The binder covers a patch of a VOC family protein from an Acidimicrobiia bacterium. Strands there carry both acidic and hydrophobic side chains, and they are flanked by a glycine-rich loop, part of a helix and the tail of the chain.

Target sequence: MVDLTAPFHVGVAVSNLTEAMEFYSAGTGLTWHSPQSLDVEHLVEGKVVETTVRFTYSVEGPVQVELVEGLIGSFWDPTLDAGTYHMGYWTEDLRGDLDTLTGAGWTVRFSGVGPDGGPAGFAYLIGPDRQQIELVDVIVKAAFNNWYAGGDFVL

Starting binder, a 74-residue miniprotein: LLFLFSVENVGGNEEEREQLIEQLRQLRREYRRRYQQGDGDDDEQARQIRQQALQIAERYNADGRFTVLVYLFP

The binder's first strand hydrogen-bonds to the backbone of target Asp39, while arginines on its helix face target Asp39, Glu41 and Glu50. The far end of that helix meets the target's Pro115 loop, and the second strand lies against the target's tail, Asp152 to Leu155.

All structures and changes in binding described here are computational predictions, not experimental observations. Each round mutates the binder and compares the result with the working design, the best so far.

## Round 1: positions 13, 35 and 36

Asn13Ser, Tyr35Gln and Gln36Leu together are predicted to destabilize the complex severely, leaving no reliable placement for the binder. Tyr35 had rested on target Pro115 and Asp116, and Gln36 had hydrogen-bonded to the Asp116 backbone; Asn13 had no lasting contact. Losing the ring and the hydrogen-bonding amide may release this end of the helix, though the effects cannot be separated.

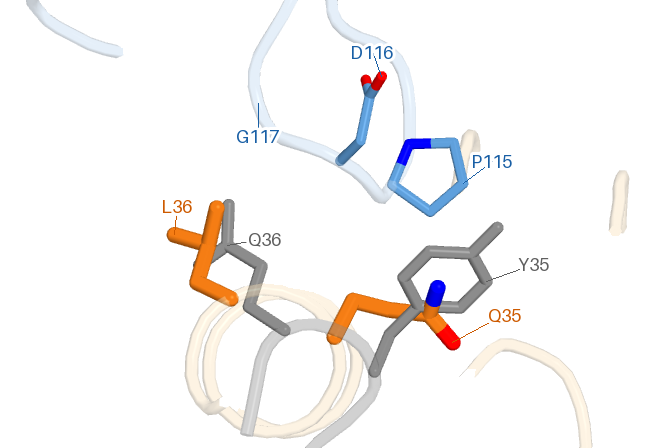
Gln36Leu and Tyr35Gln, laid onto the earlier pose near Pro115, Asp116 and Gly117, with old side chains gray, new ones orange and target residues blue. In every panel, a dashed line is a polar contact in that particular model; the discussion ignores those that don't recur across predictions.

## Round 2: position 2

Leu2Met is predicted to be neutral and is not kept. Leucine only grazes the target's glycine-rich loop, whereas flexible methionine settles against Ala120 and Gly121, apparently to little advantage.

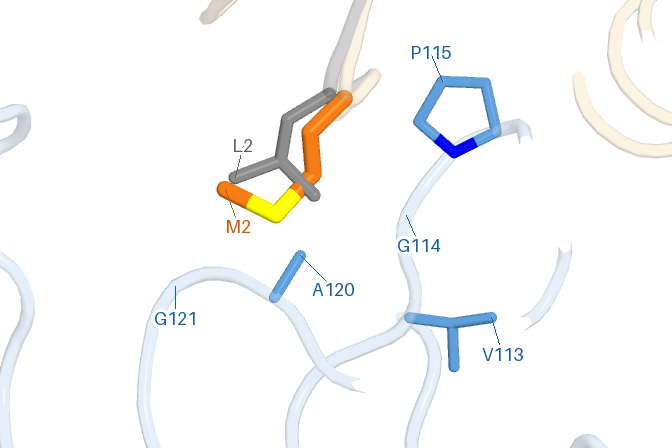
Leu2Met beside target Val113, Pro115, Ala120 and Gly121.

## Round 3: positions 2, 3 and 35

With Leu2Met, Phe3Ile and Tyr35Gln, the modelled interface deteriorates sharply, and no dependable arrangement emerges. Met2 was tolerated alone, so suspicion falls on the other mutations. Tyr35Gln again removes the ring from target Pro115, while Phe3, which has no stable target contact, could matter to the binder's own fold.

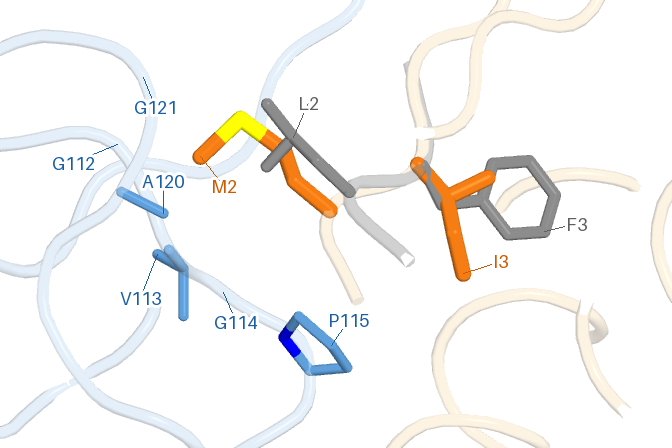
Leu2Met and Phe3Ile, laid onto the earlier pose near target Val113, Pro115, Ala120 and Gly121.

## Round 4: position 69

Leu69Lys is expected to help, and the variant becomes the working design. Leucine lay against target Asp152 and Val154 without answering the aspartate's charge. Lysine gives up Val154 but stays against Asp152 and forms a salt bridge with it, the likely source of the gain. Binder Arg28 also picks up contact with target Val40.

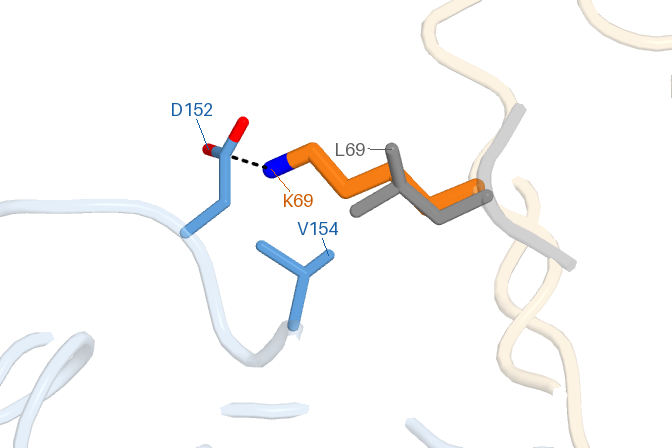
Leu69Lys with target Asp152 and Val154.

## Round 5: positions 4, 5 and 35

The combination of Leu4Ile, Phe5Leu and Tyr35Asp scores far below the working design and cannot be positioned with confidence. Leu4 and Phe5 had lain against target Val40 and Asp39, respectively. Aspartate at 35 would replace a ring with a negative charge beside target Asp116, a plausible liability, though the strand mutations may contribute.

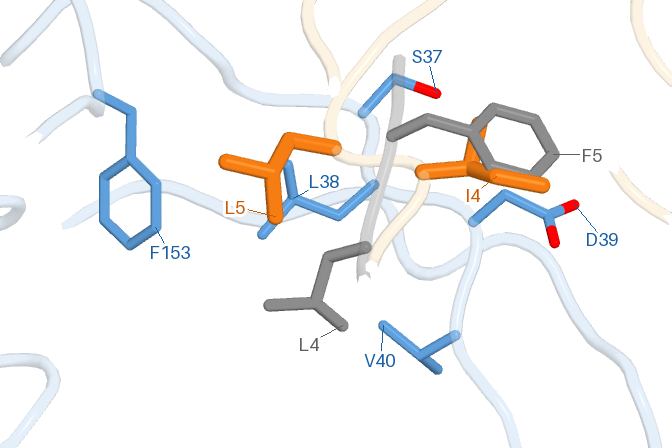
Phe5Leu and Leu4Ile, laid onto the earlier pose near target Leu38, Asp39 and Val40.

## Round 6: position 26

Gln26Arg leaves predicted binding essentially unchanged and is set aside. Neither side chain holds a contact with the target, so extra positive charge seems of little use without a partner in reach.

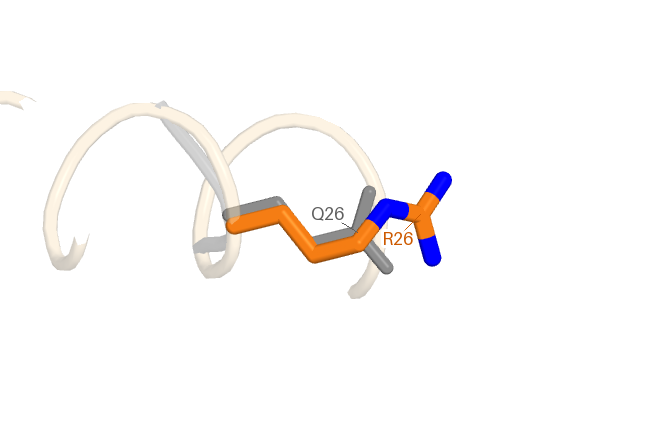
Gln26Arg, with no target residue close enough to be drawn.

## Round 7: positions 5, 28 and 74

Phe5Met, Arg28Lys and Pro74Ile are jointly predicted to be highly deleterious. Met5 preserves the contacts with target Asp39, and position 74 remains marginal. The conspicuous change is at 28, where arginine bridged target Asp39, Glu41 and Glu50 and hydrogen-bonded to the Asp39 backbone. Of these polar links, lysine retains only the Asp39 salt bridge. Its compact amine probably cannot span what the broad guanidinium group does, although this mutation is not tested alone.

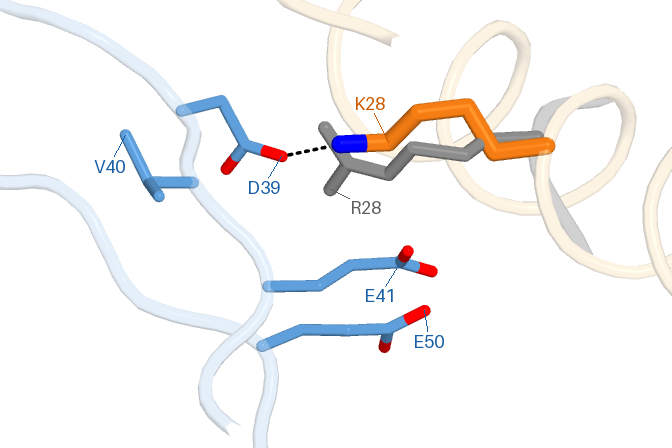
Arg28Lys among target Asp39, Val40, Glu41 and Glu50.

## Round 8: positions 69, 72 and 74

A variant with Lys69Arg, Leu72Phe and Pro74Asn scores level with the working design, which stays in place. Arginine maintains the salt bridge to target Asp152, suggesting that either long cation serves here. Positions 72 and 74 only brush the target before and after.

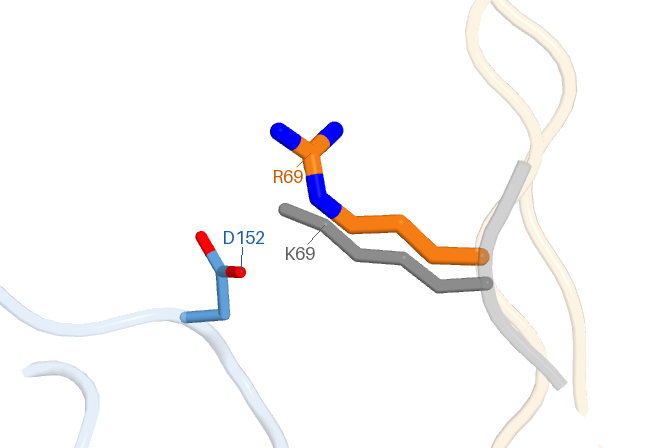
Lys69Arg beside target Asp152.

## Round 9: positions 1, 2 and 18

With Leu1Val, Leu2Met and Glu18Gln, the modelled interface improves, and all three enter the working design. Met2 settles on target Ala120 and Gly121, Val1 skims Pro115 as leucine did, and position 18 stays off the interface. Elsewhere, binder Phe73 gains contact with target Val154, and binder Pro74 with Leu155. Removing a negative charge may suit this acidic target, but no single mutation can be credited, and Leu2Met alone was neutral earlier.

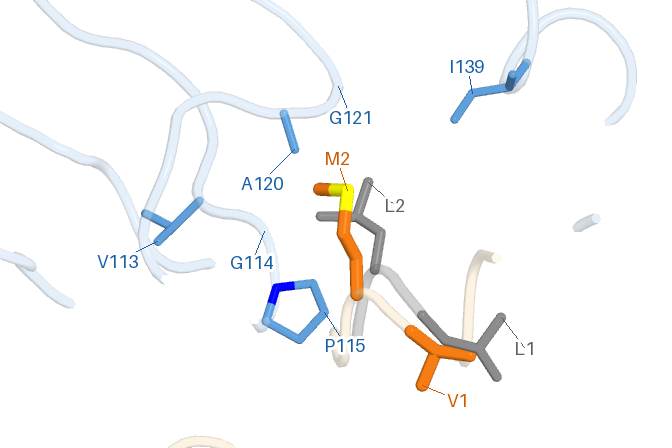
Leu2Met and Leu1Val near target Pro115, Ala120 and Gly121.

## Round 10: position 25

Arg25Asn is expected to hurt badly. Arginine lay across target Asp39 and Glu50 and formed a salt bridge with Asp39. The shorter, neutral asparagine hydrogen-bonds to Glu50 but lets go of Asp39. Binder Arg28 also loses its salt bridges to both acids, and binder Glu22 ends up near the like-charged Glu50. Arg25 thus appears to support the whole charged network.

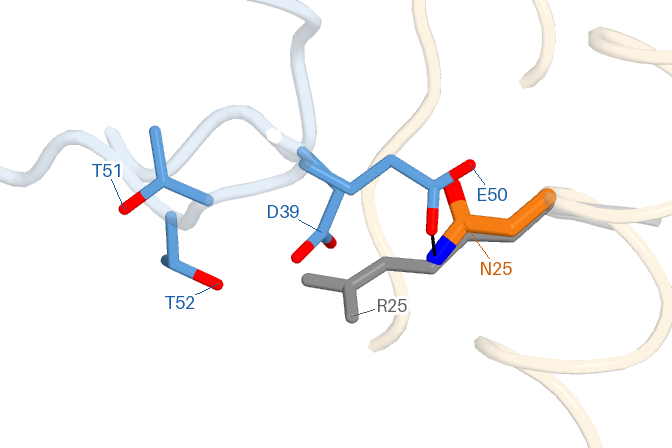
Arg25Asn with target Asp39, Glu50 and Thr52.

## Round 11: positions 28, 29 and 35

Arg28Met, Arg29Lys and Tyr35Ser score far below the working design, and the binder adopts a different pose. Met28 now lies against target Gly73, while Lys29 and Ser35 find no lasting partners. Arg29's salt bridge to target Glu50 is gone, along with Arg28's network and Tyr35's loop contact. Weakening the helix's hold on both the acids and the loop probably explains the move.

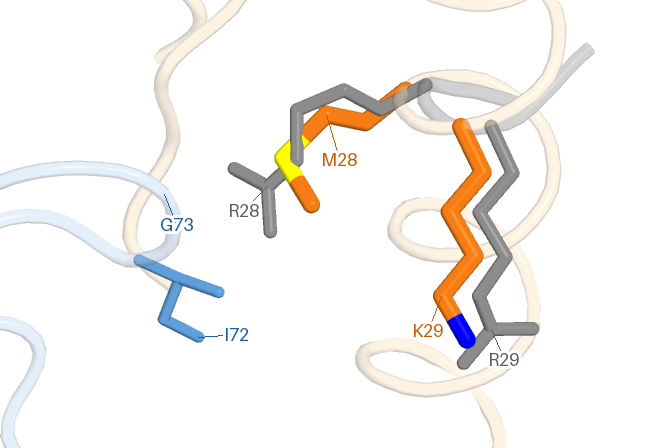
Arg28Met and Arg29Lys near target Ile72 and Gly73, with the old binder laid onto the new pose.

## Round 12: positions 25, 29 and 35

Arg25Phe, Arg29Lys and Tyr35His are predicted to destabilize the complex greatly, and the binder's position becomes uncertain. Phenylalanine cannot replace the salt bridge to target Asp39, consistent with round 10. Lysine may engage target Glu50 less well, and histidine offers Pro115 a smaller ring, but their shares are unknown.

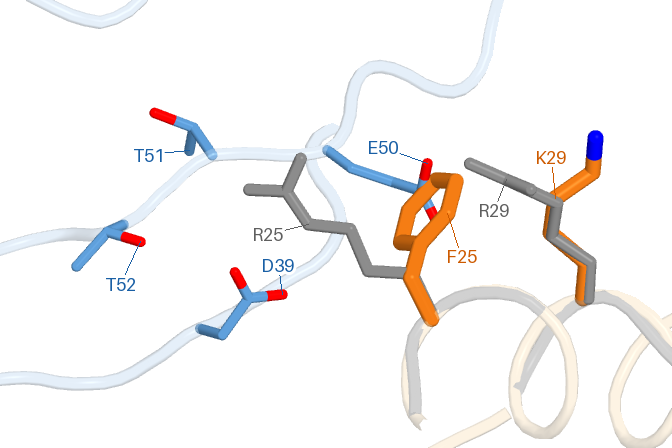
Arg25Phe and Arg29Lys, laid onto the earlier pose near target Asp39 and Glu50.

## Round 13: position 4

Leu4Ile makes no appreciable difference to the prediction, so leucine stays. Isoleucine keeps the contact with target Val40 and adds Leu38, while binder Arg28 loses touch with Val40. Either aliphatic shape seems to fit this hydrophobic spot.

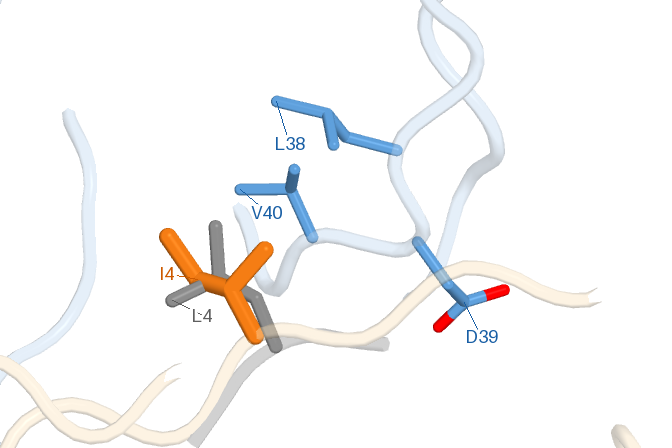
Leu4Ile beside target Leu38, Asp39 and Val40.

## Round 14: position 35

Tyr35Trp scores about the same as the working design and is not adopted. Tryptophan covers target Pro115 and Asp116 just as tyrosine does. Broad aromatic faces pair well with proline rings, which may explain why this substitution is tolerated.

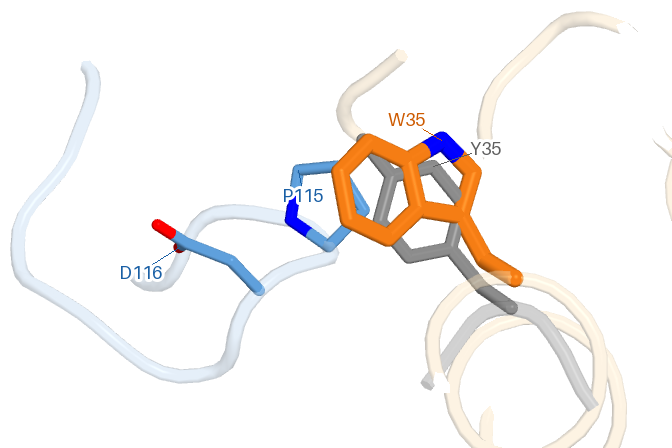
Tyr35Trp against target Pro115 and Asp116.

## Round 15: positions 28, 32 and 73

Under Arg28Gln, Arg32Ala and Phe73Pro, the modelled interface deteriorates drastically, with no trustworthy binding mode. Both arginines had formed salt bridges with target Glu41, which neutral replacements cannot do. Phe73 had covered target Ala143, Val154 and Leu155, and proline both shrinks that surface and suits a strand poorly. Any of these losses could contribute.

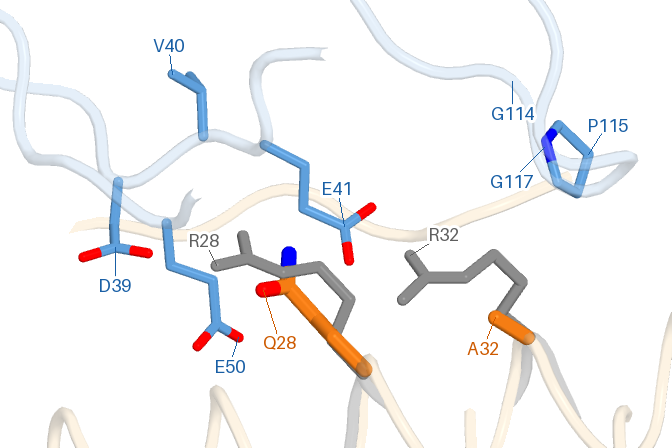
Arg28Gln and Arg32Ala, laid onto the earlier pose near target Asp39, Glu41, Glu50 and Pro115.

## Round 16: position 5

Phe5Leu is predicted to be deleterious. The backbone hydrogen bond to target Asp39 survives, but leucine no longer lies against that residue as the ring did. Nearby contacts shift, with binder Ser6 gaining a hydrogen bond to the target's Ser37 backbone and binder Arg28 leaving Val40. Side-chain coverage of Asp39 seems to matter in addition to backbone pairing.

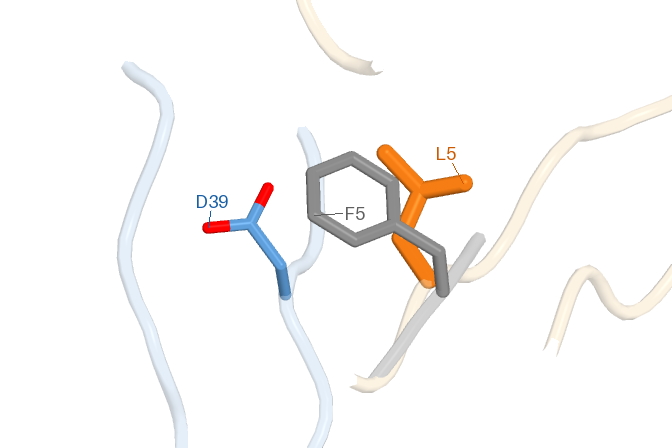
Phe5Leu next to target Asp39.

## Round 17: positions 28, 71 and 73

Together, Arg28Pro, Tyr71Asp and Phe73Lys are expected to hurt severely, and no convincing complex is obtained. Proline removes Arg28's salt bridges and may distort the helix. The other mutations put charges where aromatic rings met the target's hydrophobic Leu38, Val154 and Leu155. The damage cannot be apportioned among them.

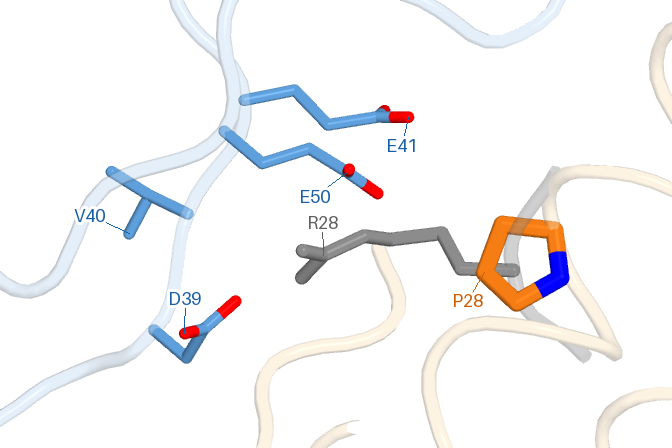
Arg28Pro, laid onto the earlier pose near target Asp39, Val40, Glu41 and Glu50.

## Round 18: position 21

Ile21Tyr scores below the working design. Isoleucine scarcely reached target Asp39, whereas tyrosine presses against it and hydrogen-bonds to both Asp39 and Thr52. Binder Arg25, however, loses its close packing with Asp39. The ring may crowd a more valuable neighbour, though the contacts do not fully explain the result.

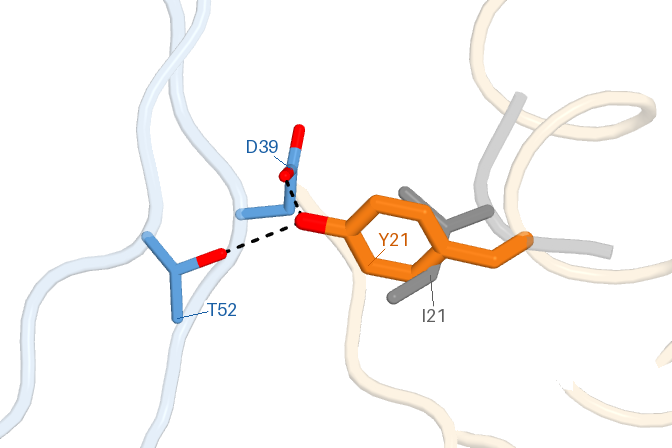
Ile21Tyr with target Asp39 and Thr52.

## The resulting design

The best design is that of round 9, carrying Leu1Val, Leu2Met, Glu18Gln and Leu69Lys. It is predicted to bind better than the starting design, and its interface is modelled with confidence.

Final sequence: VMFLFSVENVGGNEEERQQLIEQLRQLRREYRRRYQQGDGDDDEQARQIRQQALQIAERYNADGRFTVKVYLFP

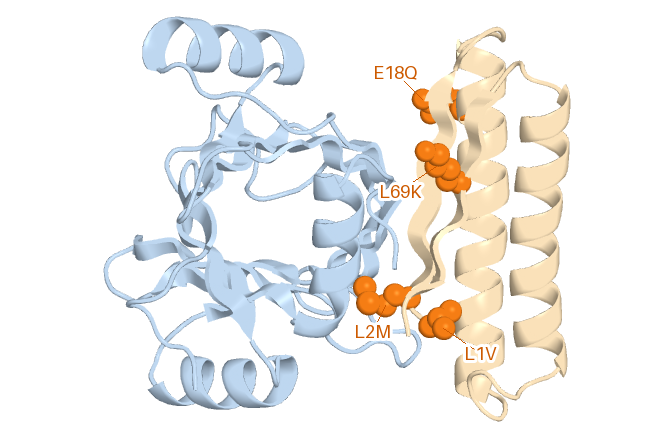
The final complex, with the target pale blue, the binder pale orange and side chains that differ from the start shown as orange spheres.

## What this target asks of a binder

The predictions favor arginines on the binder's helix facing target Asp39, Glu41 and Glu50. The evidence is most direct for Arg25, while Arg28, Arg29 and Arg32 are supported by their contacts and by combined mutations. They also favor lysine or arginine at binder position 69, opposite target Asp152.

Around these charges, the preferred binder has leucine or isoleucine at 4 against target Val40, phenylalanine at 5 over Asp39, and tyrosine or tryptophan at 35 on Pro115. Gln36 at the same loop, and Tyr71 and Phe73 against the target's hydrophobic tail, appear worth retaining, although none is tested alone.

The predictions argue against shortening or neutralizing the interface arginines, shrinking the aromatic side chains at 5 and 35, putting proline or charge in place of the second strand's rings, and introducing tyrosine at 21, where new hydrogen bonds come with weaker predicted binding.